The target is hypoxanthine phosphoribosyltransferase, a purine salvage enzyme, with the sequence: MERDLQKVLIAEEEIRIKVRELGEIITRDYQGQELLVVGILKGSVVFMGDLIREIKLPLQIDFMEVSSYGGKTTESSGAVRILKDLERNVEGQNILIVEDIIDTGLTLSYLLDILRARKPGSIKVCTFLNKPSRRKVNLQADYNGYDIPDEFVVGYGLDYGEHYRNLPYVAVLKPEMYT

The starting binder is a nanobody with the sequence: QVQLVETGGGLVQPGGSLRLSCTASGFTSKNIYYRWVRQAPGKGLEWLSGIFVSTGTSTYADSVKGRFTISRDNAKNTLYLQMNSLQPDDTAVYFCAAWQQYRDDDGYLVISPAYWGQGTQVTVSS

Computed backbone of the complex, before any changes:
């Protein structure tokens, strides 16, 4: 796996420190409140696992998974299929959505619209990585780990072809691996 | 073919009110989510409000909560945005947008791409 990498962008120790910092901030912000943390599968699984262990409050977790809906067209139509929705009614709940990365923000924008219609008490977004140069909607995370350049990154839950998710760091993939 | 057409924009003085309309046609599902979005000069799109037709549930961005009201006339297939206490920073092009939901042959919930109107200009200036 290492020979496929151009460089390490965020080292394991840097991730650990950042996740602890985010956990402390979220702990302060939600003190005395109930919290539902929702991970967006599959990429968020590693970050969310570490993050919730740093949030020192009672909390519940759930997941959503979406995929592009393109099985009936030659190109993606922009439709999404919800493969896993939330298990319970979220009316009145404080929701924290956890993403691995926000680049265009299109999928997250659709998910936010869906969830807002369910009348949560509040809804906020935490992302580990942010590519603001790729953004196509007016969307900002409430909690942000790192802004990164427009490079193809893998590791810490991020994949290419379901590979590299288990790297303990964020790395830039060599161009020949995805061209 | 889905079409959304906004009307009701214009020039208004600070503190004033406007009512925007969005006429909808061409949806194939009754499970529709409408939203109002605006784009101020030099800025990205900002979500303002949404309404889910099946439940009548409406939601608002904090920036407009208490000042703007989304509503719908089912008989006319028309979505409204009542805007009160307008200020200069409300100046923008206002868009009506929607997506529809359905279940596919395998039972999964599918959400269409967003359909957009052409927009209507709102200018708040003395």
């Amino acid at each position: 796996m290492e020979r496929d990498l151009q460089k390490v962008l965020i080292a394991e120790e840097e991730i650990r420190i950042k996740v602890r910092e985010l956990g402390e901030i979220i702990t302060r912000d939600y003190q005395g409140q109930e919290l539902l943390v929702v991970g967006i599968l599959k990429g968020s699984v590693v970050f969310m696992g570490d993050l919730i262990r740093e949030i020192k409050l009672p909390l519940q977790i759930d997941f959503m998974e979406v995929s592009s809906y393109g099985g009936k067209t030659t190109e993606s139509s922009g439709a999404v299929r919800i493969l896993k929705d939330l298990e319970r009614n979220v009316e009145g709940q404080n929701i924290l959505i956890v993403e691995d990365i926000i680049d265009t923000g299109l999928t997250l924008s659709y998910l936010l619209d869906i969830l807002r219609a369910r009348k949560p008490g509040s809804i906020k977004v935490c992302t580990f990585l942010n590519k603001p140069s790729r953004r196509k909607v007016n969307l900002q995370a409430d909690y942000n780990g790192y802004d990164i350049p427009d490079e193809f990154v893998v590791g810490y839950g991020l994949d290419y072809g379901e590979h590299y998710r288990n790297l303990p760091y964020v790395a830039v993939l060599k161009p020949e691996m995805y061209t | 073919q889905v079409q959304l057409v906004e009307t009701g924009g214009g020039l208004v003085q600070p503190g004033g009110s406007l009512r925007l309309s969005c006429t909808a046609s061409g949806f194939t599902s009754k499970n529709i989510y409408y939203r109002w979005v605006r784009q101020a000069p030099g800025k990205g799109l900002e979500w303002l409000s949404g309404i889910f037709v099946s439940t009548g549930t409406s939601t608002y961005a904090d920036s407009v909560k208490g000042r703007f009201t989304i509503s719908r006339d089912n008989a006319k297939n028309t979505l409204y945005l009542q805007m009160n206490s307008l200020q200069p920073d409300d100046t923008a092009v206002y868009f009506c947008a929607a997506w529809q939901q359905y279940r596919d042959d395998d039972g999964y919930l599918v959400i269409s791409p967003a359909y957009w109107g052409q927009g209507t200009q709102v200018t708040v200036s003395s």

The site comprises a target helix bearing Y110, D113, I114, R116 and A117, a strand running from V80 to L83, and loop residues that include Y69 and K119. At the outset, the binder's CDR3 pairs with the strand through the backbones of L109 and I111, while its Y33, R35, W47, F52, W99 and A114 meet the helix. Numbering is sequential along each chain and follows no antibody scheme.

All structures and effects on binding described here are computational estimates, not measurements. Each candidate derives from the best design so far, termed the parent.

## Candidate 1

In the presence of Y33L+Y108A+A114D, predicted binding is diminished. In the parent, Y33 rests on target D113 and A117, Y108 on target R81 and L83, and A114 on target Y110. The candidate cannot be placed reliably, so its contacts are unknown. Losing either aromatic ring could be costly, as could adding a carboxylate near target D113.

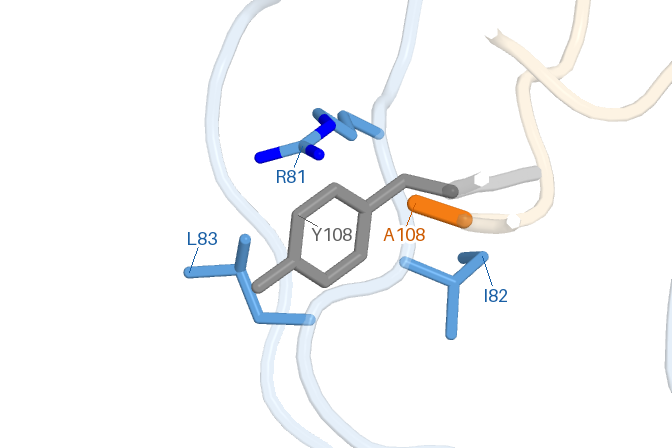
Y108A is shown with target R81, I82 and L83, with the old side chain in gray, the new one in orange and target residues in blue. The close-ups each come from a single predicted structure, whose polar contacts are dashed; the description keeps to bonds found in a majority of the models.

## Candidate 2

For R35V+F52W+Y102H, the affinity estimate marks a decline from the parent. Valine cannot keep the salt bridge between binder R35 and target D113, and tryptophan adds bulk where F52 meets target A117. Binder Y102 only grazes target Y69 beforehand. The lost charge pair is a plausible cause, but no dependable pose is available to support this.

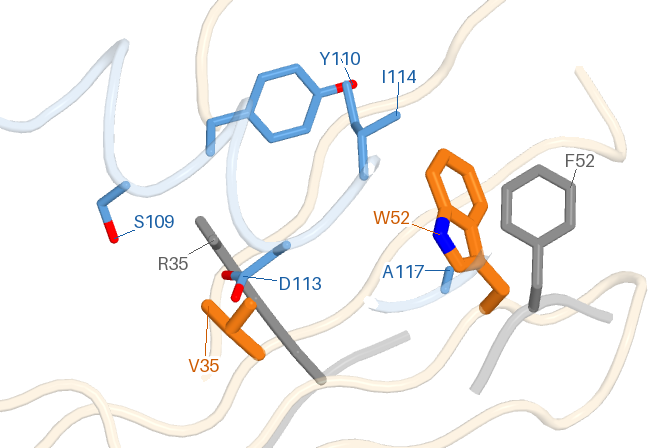
F52W and R35V are shown with target S109, Y110, D113, I114 and A117.

## Candidate 3

The affinity of W99Y+Y108L+A114I is estimated to be lower than that of the parent. Binder W99 originally hydrogen-bonds to target D113 and lies against I114. The substitutions shrink this ring system, remove the ring over target R81 and L83, and enlarge the residue facing target Y110. The resulting binding mode is uncertain, and their effects cannot be separated.

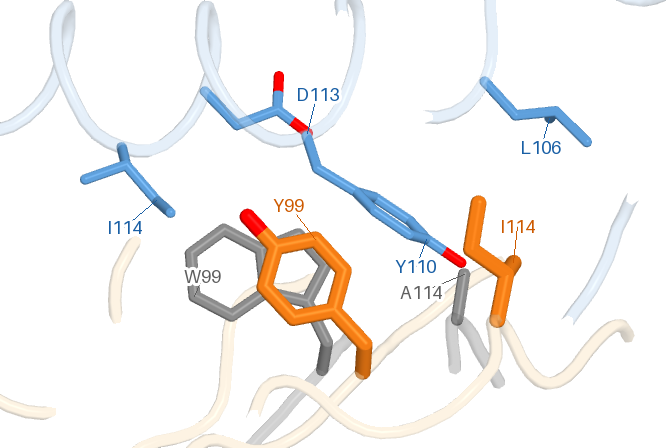
W99Y and A114I are shown with target L106, Y110, D113 and I114.

## Candidate 4

The predicted effect of T57S+Y102W+A114S is to boost binding. W102 packs against target Y69, which the tyrosine only grazed, and S114 makes a backbone hydrogen bond to target Y110. Meanwhile, S57 loosens its contact with target K119, and binder I111 stops packing on target V80. The broader indole surface may explain the gain, although it is not tested alone. This candidate becomes the parent.

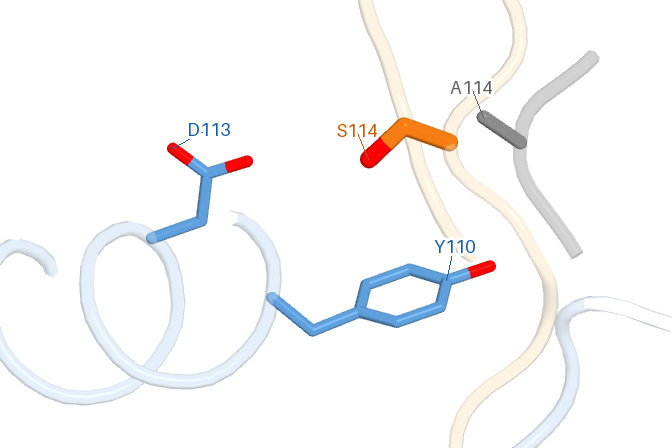
A114S is shown with target Y110 and D113.

## Candidate 5

With F52L, modelled binding appears unaffected. Leucine scarcely reaches target A117, on which phenylalanine packed, but binder W99 gains contact with that residue and may compensate. The substitution is not carried forward.

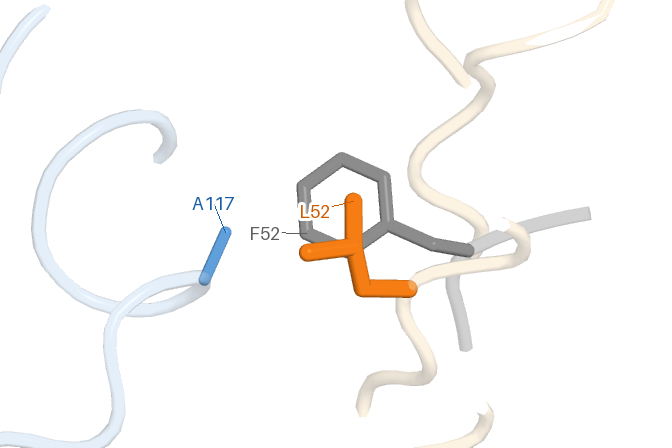
F52L is shown with target A117.

## Candidate 6

For Y108Q, computed affinity declines from that of the parent. Glutamine still lies along target R81 but loses the tyrosine's contact with L83. This suggests that the position benefits from a broad ring able to cover both the arginine and the neighbouring hydrophobic side chain.

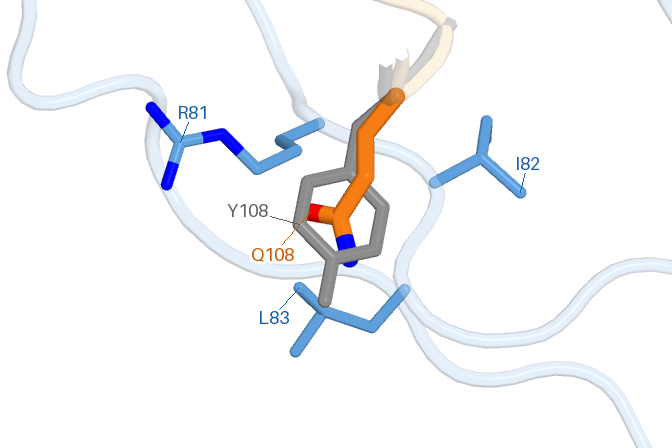
Y108Q is shown with target R81, I82 and L83.

## Candidate 7

The F52Q+S57T+W99R+S114D candidate is estimated to have lower affinity than the parent. It replaces the rings that contact target A117 and I114, restores threonine near target K119, and puts an acid at the position facing target Y110. Repulsion between binder D114 and target D113 is conceivable, but with an unresolved pose and simultaneous changes, no one substitution can be blamed.

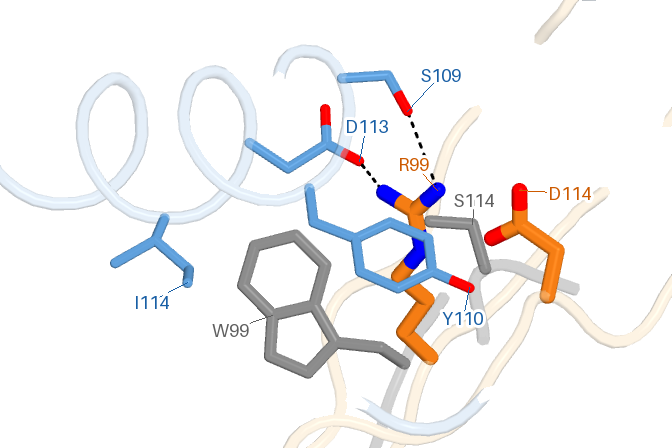
W99R and S114D are shown with target S109, Y110, D113 and I114.

## Candidate 8

Y33R+F52G+I111T is predicted to reduce binding sharply. In the parent, Y33 and F52 both cover target A117, while the I111 side chain joins target I82 on the strand to I114 on the helix. No reliable complex emerges, but a charged residue, a glycine and a smaller polar residue would probably sacrifice much of this nonpolar packing.

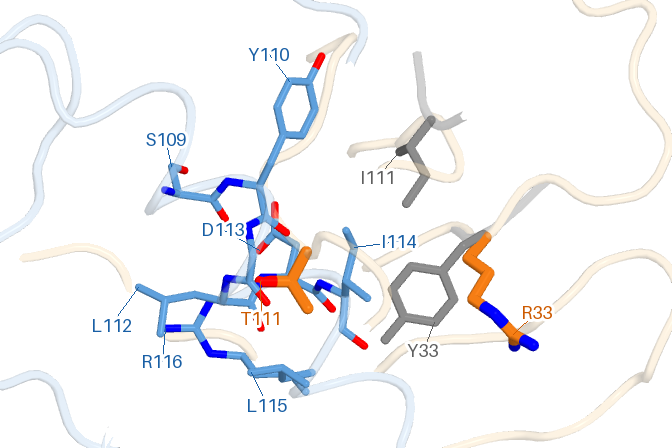
I111T and Y33R, laid onto the parent's pose, are shown with target residues S109 to R116.

## Candidate 9

In the presence of S58K, predicted binding is essentially unchanged. Serine and lysine alike make only marginal contact with target K119, as befits a peripheral position. Binder I111 loses its packing on target I82 without evident cost. The parent is retained.

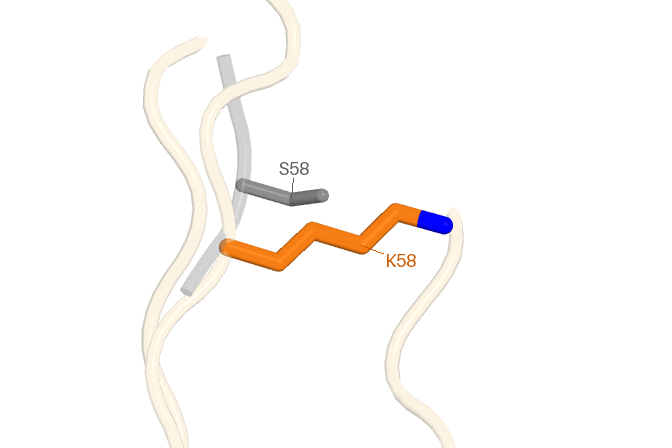
S58K is shown with no target residue near enough to be drawn.

## Candidate 10

For the reversion S114A, the affinity estimate shows no real departure from the parent. The backbone hydrogen bond to target Y110 gives way to a glancing contact. Serine therefore seems to contribute little to the gain in candidate 4, which points toward the other substitutions made there. The parent keeps S114.

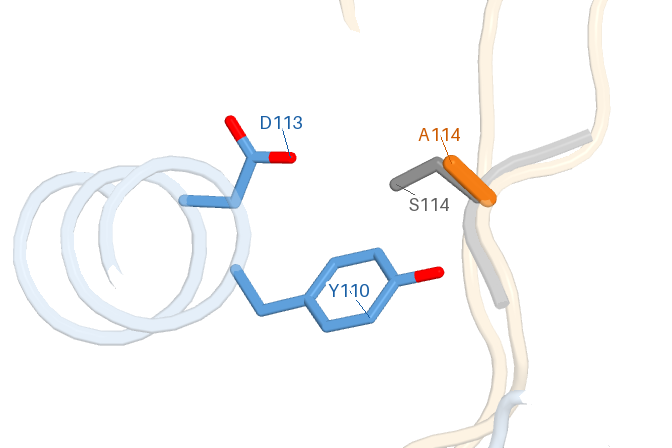
S114A is shown with target Y110 and D113.

## Candidate 11

The affinity of V110A is estimated to fall below that of the parent. Binder V110 packs on target Y69, whereas alanine merely brushes target V80 and R81. A new contact between binder D104 and Y69 apparently fails to replace the branched, nonpolar surface of valine.

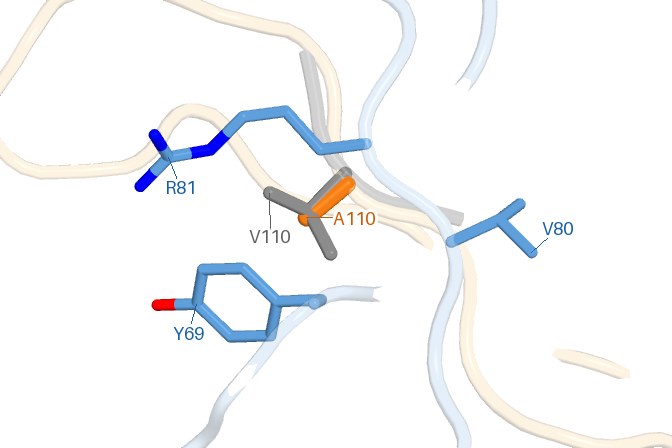
V110A is shown with target Y69, V80 and R81.

## Candidate 12

The computed effect of F52L+S57T+W99N+S114D is a large reduction in binding. The candidate gives up the rings on target A117 and I114 and has no trustworthy pose. Because F52L alone is neutral in this parent, suspicion falls on the small polar residue at 99 and the acid at 114, though S57T or the combination may also matter.

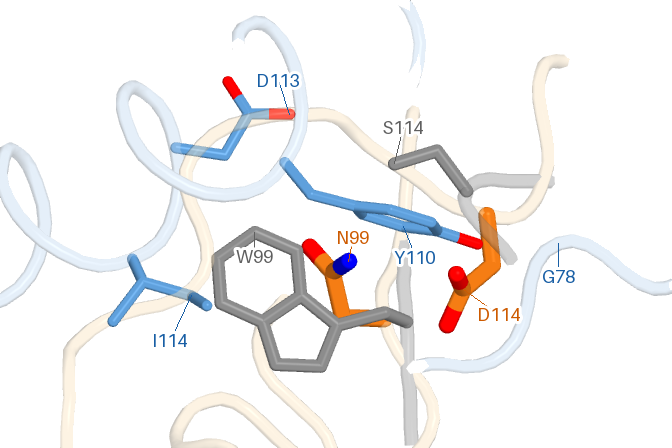
W99N and S114D, laid onto the parent's pose, are shown with target G78, Y110, D113 and I114.

## Candidate 13

With W99N alone, modelled binding appears diminished. Asparagine loses the tryptophan's contact with target I114 and hardly reaches Y110, and binder W102 no longer packs on target Y69. Binder S57 gains a hydrogen bond to the backbone of target A117, and T59 gains contact with target R116, but these do not offset the losses. Asparagine seems too short here, and may explain part of the larger decline in candidate 12.

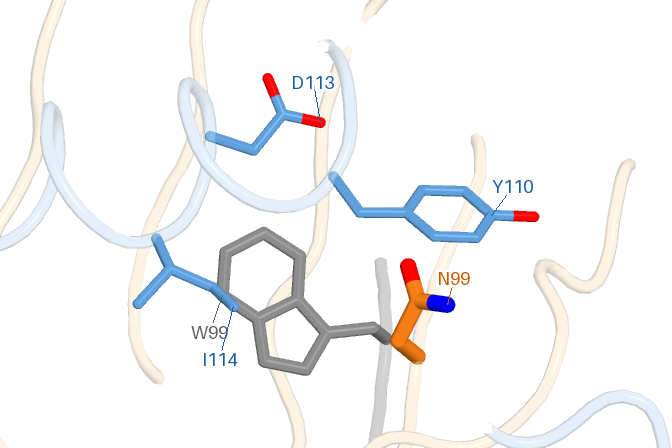
W99N is shown with target Y110, D113 and I114.

## Candidate 14

For W99R+Q100E+Q101L+R103Y, predicted affinity improves on that of the parent. R99 forms a salt bridge with target D113, hydrogen-bonds to S109 and packs against Y110. Target I114, previously covered by W99, now meets L101, where glutamine made no lasting contact. Binder positions 100 and 103 have no stable target contact before or after.

The likely explanation is a division of labour, with arginine serving the polar groups of the helix and leucine its hydrophobic surface, although neither is isolated. R99 also occurs in candidate 7, which lacks L101 and carries D114, so its value may depend on its neighbours. All four substitutions pass into the new parent.

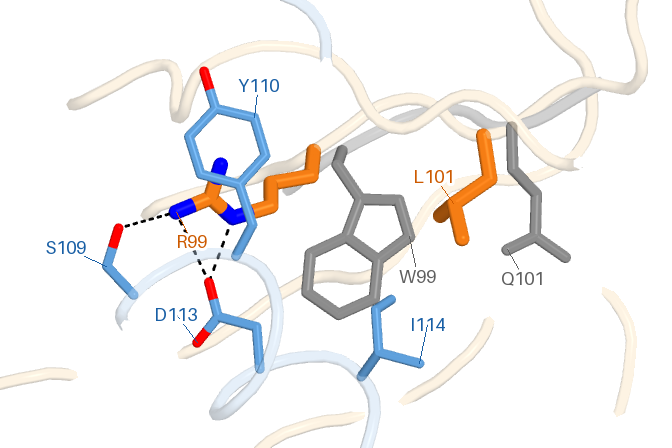
W99R and Q101L are shown with target S109, Y110, D113 and I114.

## Candidate 15

The affinity of K30D+R99W+L101Q+W102Y is estimated to be lower than that of the parent. W99 packs on target D113 and I114 but lacks the arginine's salt bridge and hydrogen bond. Q101 disengages, Y102 only skims target Y69, and binder I111 loses its packing on target I82 and Y110. Binder position 30 makes no steady contact in either form, so the three reversions are the likelier cause.

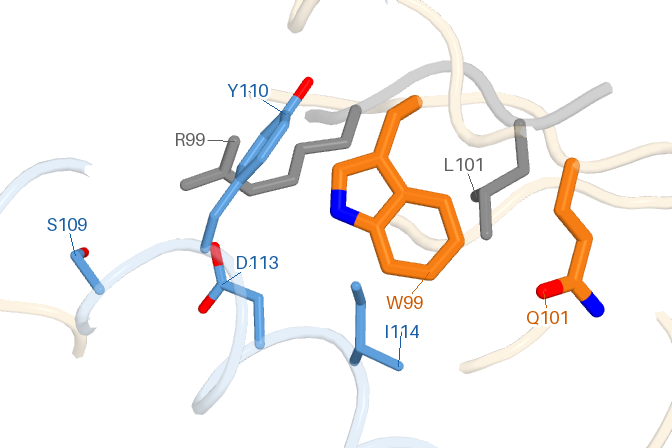
R99W and L101Q are shown with target S109, Y110, D113 and I114.

## Candidate 16

Applied to the current parent, F52L is predicted to boost binding. Leucine now packs on target A117 as phenylalanine does, whereas it barely reached that residue in candidate 5. The altered CDR3 may let the smaller side chain sit better, but the contacts alone do not explain the gain. The substitution is kept.

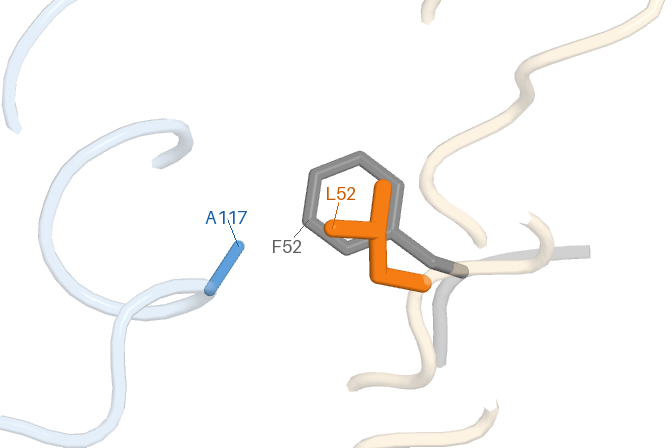
F52L is shown with target A117.

## The resulting design

Candidate 16 is the best design overall, with a confidently modelled interface and far better predicted binding than the starting nanobody. It carries F52L+T57S+W99R+Q100E+Q101L+Y102W+R103Y+A114S, giving the sequence: QVQLVETGGGLVQPGGSLRLSCTASGFTSKNIYYRWVRQAPGKGLEWLSGILVSTGSSTYADSVKGRFTISRDNAKNTLYLQMNSLQPDDTAVYFCAARELWYDDDGYLVISPSYWGQGTQVTVSS

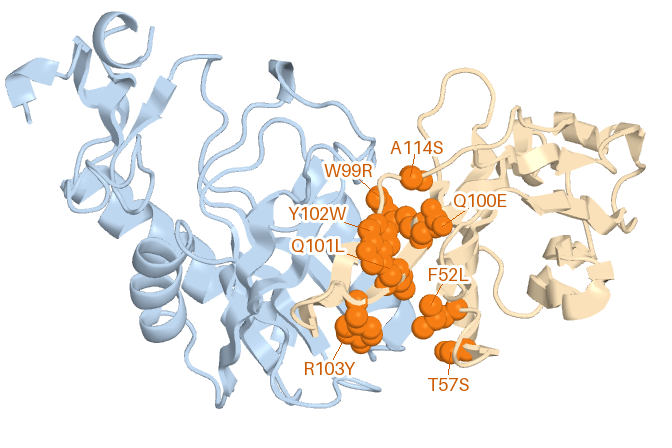
The whole final complex is shown with the target in pale blue, the binder in pale orange and side chains that differ from the start as orange spheres.

The predictions favor a binder that engages both the strand and the helix. Along the strand, binder L109 and I111 supply backbone pairing, D104 forms a salt bridge with target R81, and an aromatic residue at 108 spans target R81 and L83. Target Y69 is best served by valine at binder position 110 and, probably, tryptophan at 102.

At the helix, the favored arrangement pairs target D113 with binder R35 and R99, covers target I114 with the hydrophobic L101 and I111, and covers target A117 with Y33 and L52. Leucine's advantage at 52 appears only with the remodelled CDR3. Binder position 58 tolerates lysine, and 114 accepts either alanine or serine.

The predictions disfavor asparagine at binder position 99, glutamine at 108 and alanine at 110, each tested alone. Aspartate at 114 and replacement of Y33, R35 or I111 also seem best avoided, although that evidence comes only from combined substitutions.